Editing a nanobody against inorganic diphosphatase

The target was a eukaryotic inorganic diphosphatase: MEIATGEPFNPIKQDTKNGKLREYGWGEMMFNYGAMPQTWEDPSHTTEGTGCIGDNDPIDVVEIGTKQWRTGSVVQVKILGVLALIDDNETDWKVICINVEDHYAPMINDVADIEAHMPGCITAIHDWLRDYKLPQVNKYGYEGKCMGRDFAEATVAETHEFWKLLIEQRGGQATV

The starting nanobody, numbered sequentially along its chain, was: EVQLVESGGGLVQAGGSLRLSCVASGITISDHGLAWYRQPPGNERDWVATIRPDSTVYADSVKGRFTVSRDNAKNTLYLQMNSLEPEDTATYYCWDFNTEIWGQGTLVTVSS

Backbone model:
């Protein structure tokens, strides 16, 4: 898989506030969760499908492979799809991916393959992200559809370009 | 029904230029995010550029050589390709983020 940034597809890297994973009020995640390095959801841009500006964070990722990683792991992944979460009236992209070394990785290349090999996985992710801040219920752009690989890859590539512009403006520091 | 129809491909010498068109029906392109992709022979599709109402973003491999624009009155997306290189040889597709609909593609061949 190739990102049009001149870098190989960046592995999932945990990058959080204060160097810790964020704790969530709903419960433990059923999936590996992290951030994609060198991406930025630029708040000066509005996403048509959500009607919302970017949330000023890196893209978050949900990795669906069968192995749980330790905190701070860097994992090389295949991009599969993306959900356009609306959180606090901001676009909050959630990229769905799989560890390239996972047993299922050769069989899963797009959203339809996730449904075929891991039925209910996308629904579980969707419902968890909708509800994890109860009583606040999040919304989705694109009518809640998990958009496919090409959409996700274009989104990652675009946010990497936004990140490059941010770094040029700020002398090398991205903020959360 | 949504359709995207690309045209303008052909054979061109290295260093030459081409302009591709993508005529849309069933959507209003001024409200959508759209992208150009290309598929070199025997390879996967590669992202080339994205245009949104408020921004245009390019892959590093085409920056400074390719320009995306749109003509909202004609509901048409354009890709101006300058300083073409043999590695730009590919079938070029336009693609709509909102519907995830692809065009049929137009072949660009750059001879050395």

However plausible, the structures and binding effects described here were computed, not measured.

The first candidate put isoleucine in place of Val57 (CDR2) and tyrosine in place of Glu100 (CDR3). Val57 had rested against the target's Glu158, Glu161 and Phe162. Glu100 had formed a salt bridge with the target's Lys145, touched Met147 and hydrogen-bonded to the Gly148 backbone. Predicted affinity fell sharply, and no reliable binding arrangement emerged. Tyrosine cannot form that salt bridge, though either edit could have been responsible.

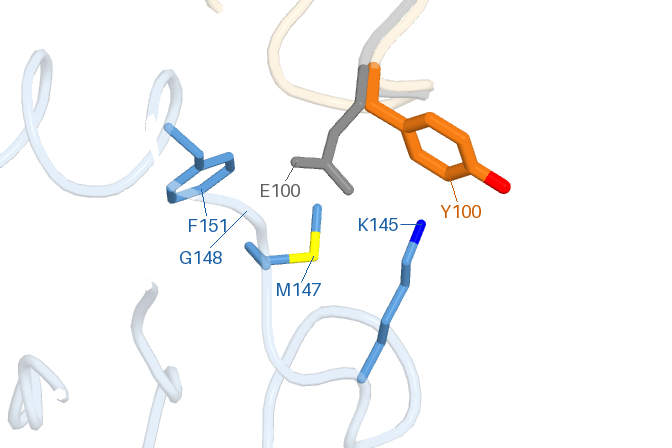
Tyrosine in place of Glu100, overlaid on the earlier pose near Lys145, Met147 and Gly148, with the old side chain gray, the new one orange and target residues blue. The close-ups each come from a single predicted structure, whose polar contacts are dashed; the text goes by what most predictions agree on, which may be fewer bonds.

Next came tyrosine in place of Gly33 (CDR1), which had grazed the target's Glu48, and isoleucine in place of Phe97 (CDR3), which had lain against the target's Phe151 and Ala154. The pair scored far below the incumbent, still the starting design, and could not be placed with confidence. Added bulk at 33 or the lost ring at 97 might explain this.

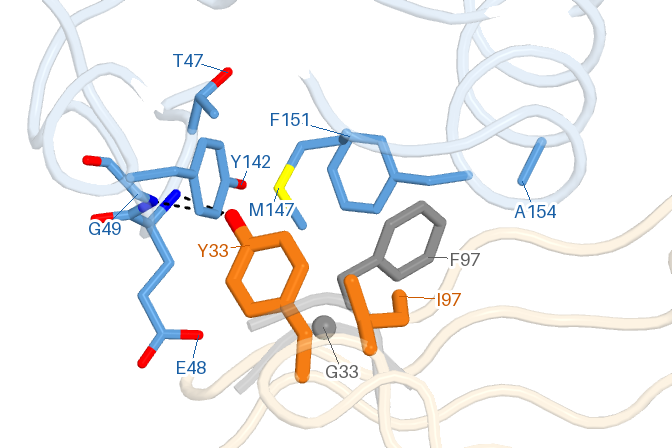
Isoleucine in place of Phe97 and tyrosine in place of Gly33, near the target's Glu48, Phe151 and Ala154.

Aspartate in place of Glu100 shortened the side chain that met the target's Lys145, Met147 and Gly148. This was predicted to be strongly deleterious, leaving no dependable pose. Since the charge was preserved, glutamate's reach probably mattered.

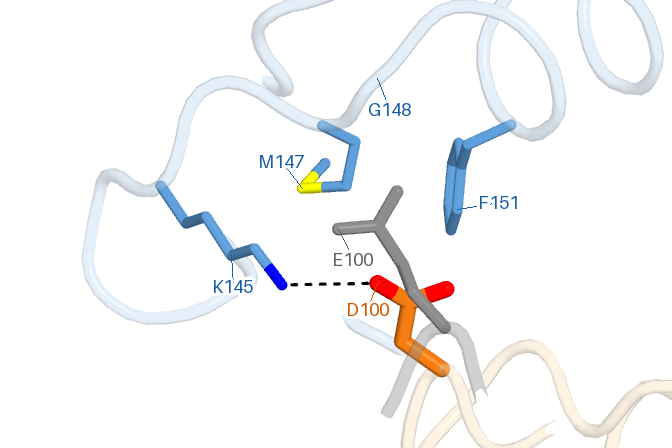
Aspartate in place of Glu100, beside the target's Lys145, Met147 and Gly148.

Another candidate combined serine in place of Asp54 (CDR2) with proline in place of Glu100. Asp54 had touched the target's His45 and hydrogen-bonded to the Thr46 backbone, while Glu100 paired with Lys145. Predicted affinity dropped steeply, and the docking was uncertain. Proline removes the charge and constrains the loop, which may have sufficed whatever serine did.

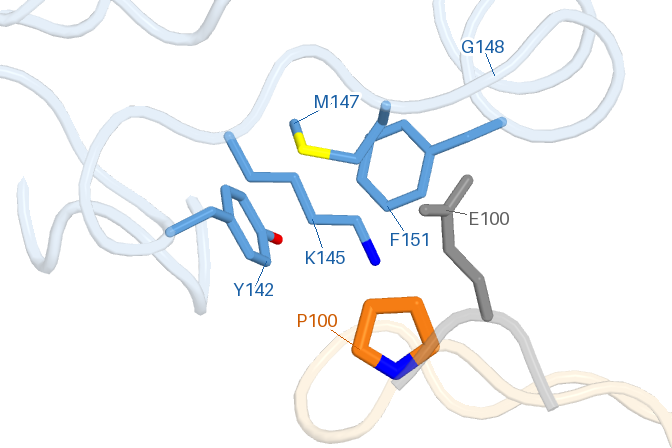
Proline in place of Glu100, near the target's Lys145, Met147 and Gly148.

Arginine in place of His32 altered a CDR1 residue that only brushed the target's Glu48. Predicted affinity rose, and this candidate became the incumbent. Arg32 also made only slight contact with Glu48, and the binder's Asp54 lost its hydrogen bond to the target's Thr46. The contacts did not explain the gain, although a positive charge may suit this acidic neighborhood.

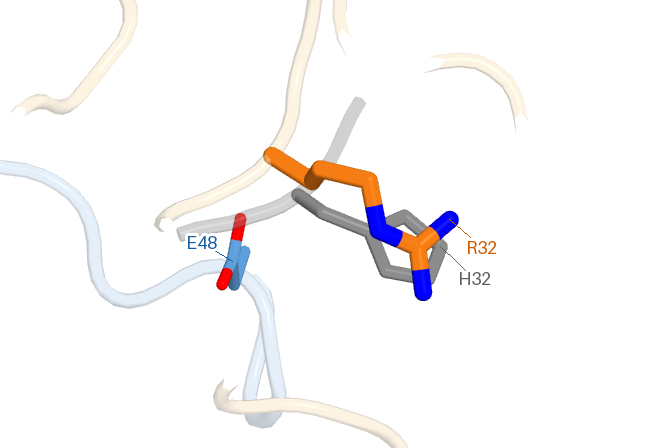
Arginine in place of His32, near the target's Glu48.

On that background, glutamine in place of Ser55 (CDR2) was paired with serine in place of Phe97. Ser55 had skimmed the target's His45 and Glu158, and Phe97 had covered Phe151 and Ala154. The candidate scored far below the incumbent, with no credible pose. Lost nonpolar contact at 97 was a plausible cause, but the edits were not separated here.

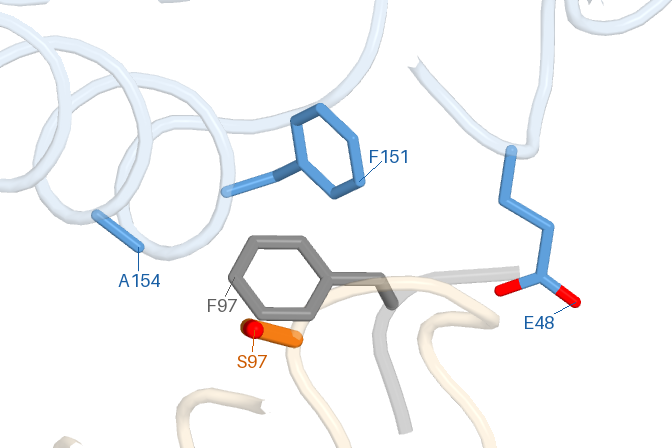
Serine in place of Phe97, with the target's Glu48, Phe151 and Ala154.

Tyrosine in place of Gly33 was then tried alone. In the incumbent, the glycine's backbone hydrogen-bonded to the target's Glu48. Predicted affinity fell a long way, and no trustworthy complex formed. A large ring probably could not fit where the backbone came so close to the target.

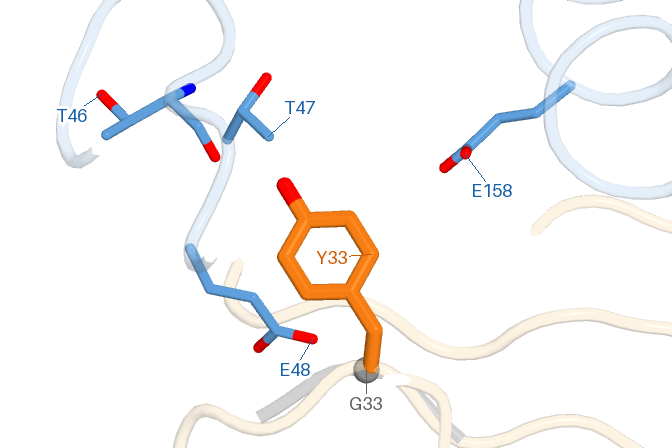
Tyrosine in place of Gly33, overlaid on the earlier pose near the target's Thr46, Thr47 and Glu48.

Two CDR2 edits followed, methionine in place of Thr50 and arginine in place of Tyr58. The old residues had made only glancing contact with the target's Glu158 and Glu161, respectively. The pair was predicted to be beneficial, and both edits joined Arg32 in the incumbent. Met50 lay against the target's Ala154 and Glu158, while Arg58 remained at the fringe of Glu161.

Elsewhere, the binder's Trp47, Asp54 and Glu100 gained contact with the target's Glu161, His45 and Phe151, respectively. The binder's Tyr37 lost its hydrogen bond to the target's Asp150 backbone, Trp47 left Ala154, and Val57 left Glu158. Methionine may have filled space along the target's helix, and arginine may have complemented its negative charge, but neither was tested alone.

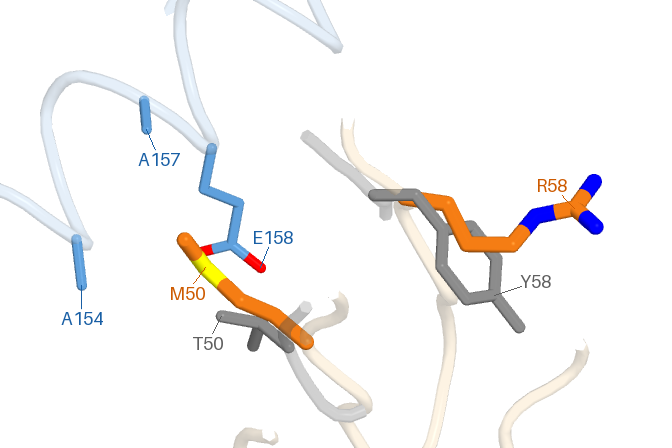
Methionine in place of Thr50 and arginine in place of Tyr58, with the target's Ala154, Ala157 and Glu158.

Tyrosine in place of Phe97 added a hydroxyl to the ring that sat against the target's Phe151 and Ala154. The edit was predicted to be severely deleterious, and the binder found no convincing position. This nonpolar patch may have offered the hydroxyl neither room nor a partner.

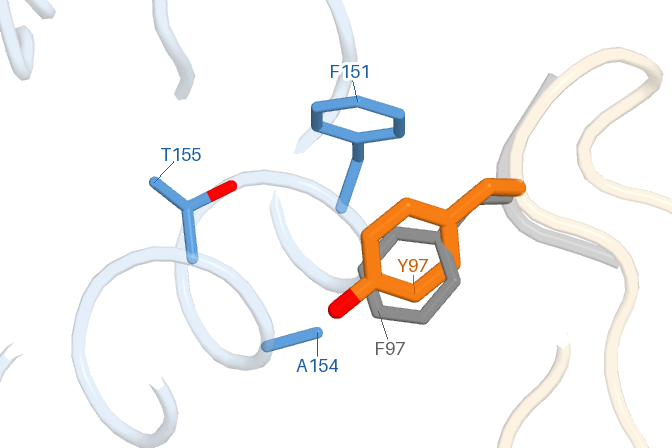
Tyrosine in place of Phe97, beside the target's Phe151, Ala154 and Thr155.

Phenylalanine in place of Asn98 enlarged a CDR3 residue that lightly touched the target's Tyr142 and Met147. It scored below the incumbent. The new ring settled against Tyr142, but the binder's Asp54 lost a hydrogen bond to the target's His45. The local gain may have come at the cost of fit elsewhere.

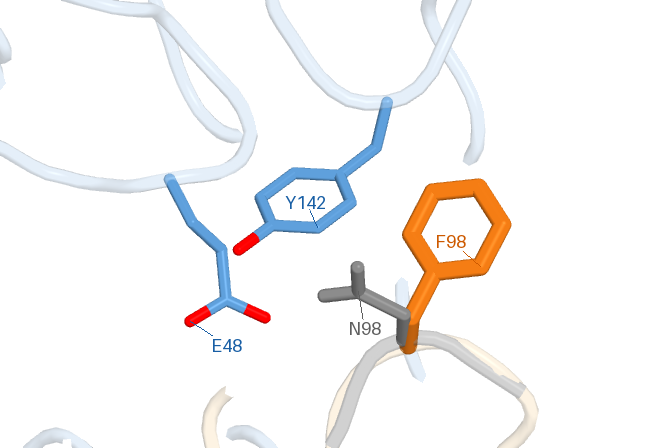
Phenylalanine in place of Asn98, with the target's Glu48 and Tyr142.

The next edit was valine in place of Glu100, which by now touched the target's Phe151 as well as Lys145, Met147 and Gly148. Predicted affinity fell heavily, with no well-defined pose. Short and nonpolar, valine could supply neither the salt bridge nor the side-chain hydrogen bonding. Like aspartate, it suggested a need for both length and charge.

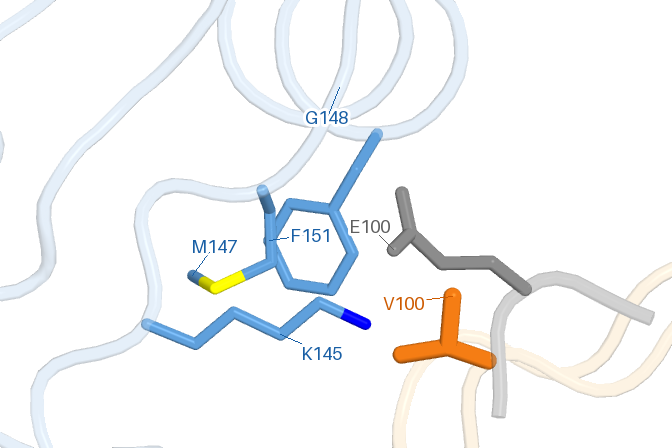
Valine in place of Glu100, near the target's Lys145, Met147, Gly148 and Phe151.

Leucine in place of Phe97 offered an aliphatic substitute for the ring against the target's Phe151 and Ala154. This candidate scored far below the incumbent and could not be docked reliably. Hydrophobicity alone was apparently insufficient, and the flat ring's shape probably counted.

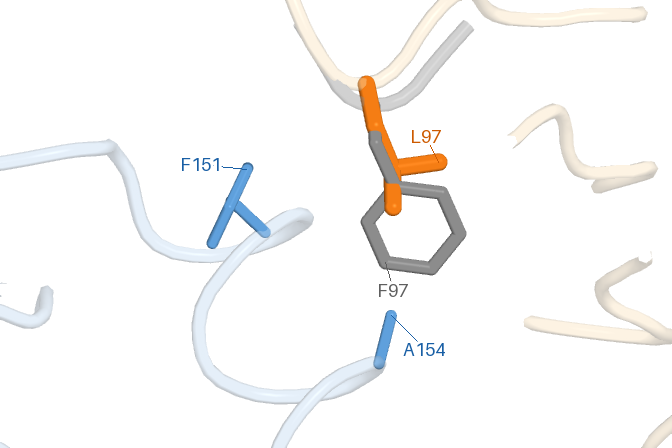
Leucine in place of Phe97, beside the target's Phe151 and Ala154.

Leucine in place of Pro53 changed a CDR2 residue at the edge of the target's Glu48. A large fall in predicted affinity followed. The binder adopted a different pose, with Leu53 against the target's Gln68. Proline had made little contact, so its role may have been to hold the loop's shape.

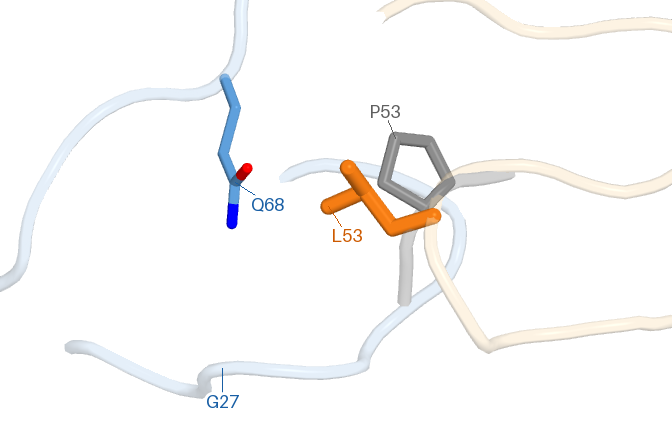
Leucine in place of Pro53, near the target's Gly27 and Gln68, with the old binder overlaid on the new pose.

Lysine in place of Gly33 was combined with arginine in place of Met50. Gly33 had been just in contact with the target's Glu48, and Met50 had leaned on Ala154 and Glu158. Together they were predicted to be strongly deleterious, yielding no believable complex. Despite the nearby acids, lysine may have crowded position 33 as tyrosine seemed to, or arginine may have suited Ala154 poorly.

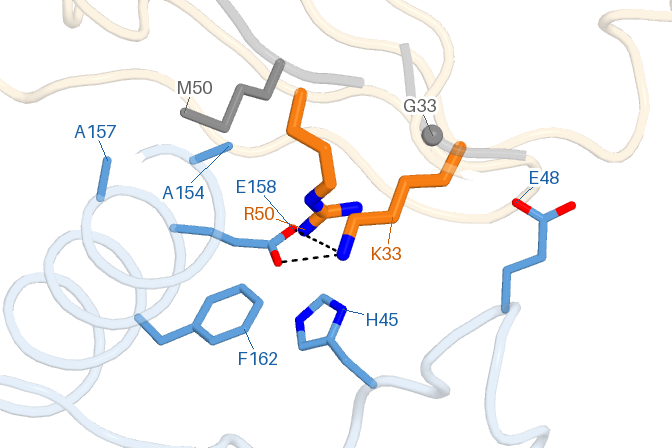
Arginine in place of Met50 and lysine in place of Gly33, near the target's Glu48, Ala154 and Glu158.

Serine in place of Phe97 was also tested alone, removing the ring that met the target's Phe151 and Ala154. Predicted affinity fell sharply, and the pose was unresolved. Small, polar serine presumably left the patch uncovered, so this edit could have accounted for the earlier result with Gln55.

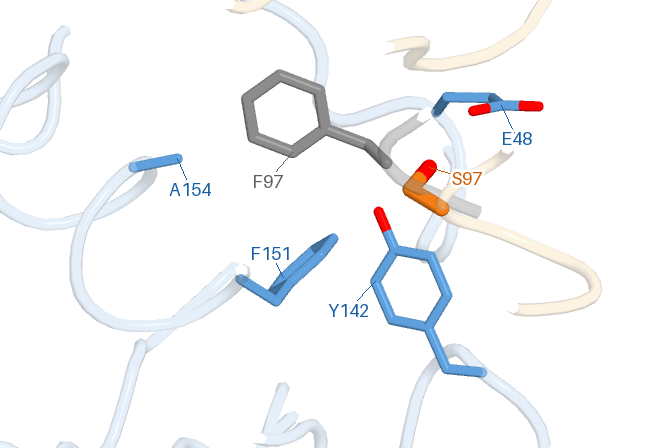
Serine in place of Phe97, with the target's Tyr142, Phe151 and Ala154.

The best design overall carried Arg32, Met50 and Arg58. It scored far above the start, and its predicted interface was moderately confident. Its sequence was: EVQLVESGGGLVQAGGSLRLSCVASGITISDRGLAWYRQPPGNERDWVAMIRPDSTVRADSVKGRFTVSRDNAKNTLYLQMNSLEPEDTATYYCWDFNTEIWGQGTLVTVSS

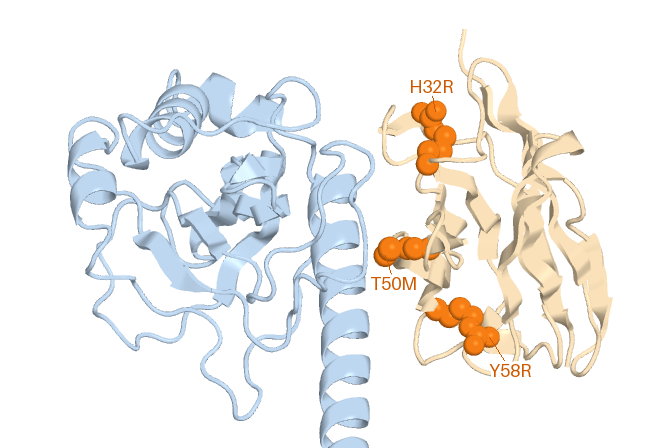
The whole final complex, with the target pale blue, the binder pale orange and side chains that differ from the start as orange spheres.

The predictions favored a binder that covered the target's helical stretch from Asp150 to Lys164 and reached the flanking loops. They favored phenylalanine at binder position 97, against the target's Phe151 and Ala154, and glutamate at 100, reaching Lys145 and the Gly148 backbone. Every candidate that changed either scored far lower, even with conservative substitutions. Arginine at 32 was favored, as were methionine at 50 and arginine at 58 when introduced together.

The remaining modelled contacts were not tested individually. The binder's Trp47, Val57, Trp95 and Trp102 lay along the helix, and its Asp54 hydrogen-bonded to the target's His45 and, once again, Thr46. Salt bridges joined the binder's Arg52 to the target's Glu48 and Glu158, Asp60 to Lys164, and Lys63 to Glu161.

Beyond preserving positions 97 and 100, the predictions argued against a bulky side chain in place of the binder's Gly33, leucine in place of Pro53 and, less strongly, phenylalanine in place of Asn98.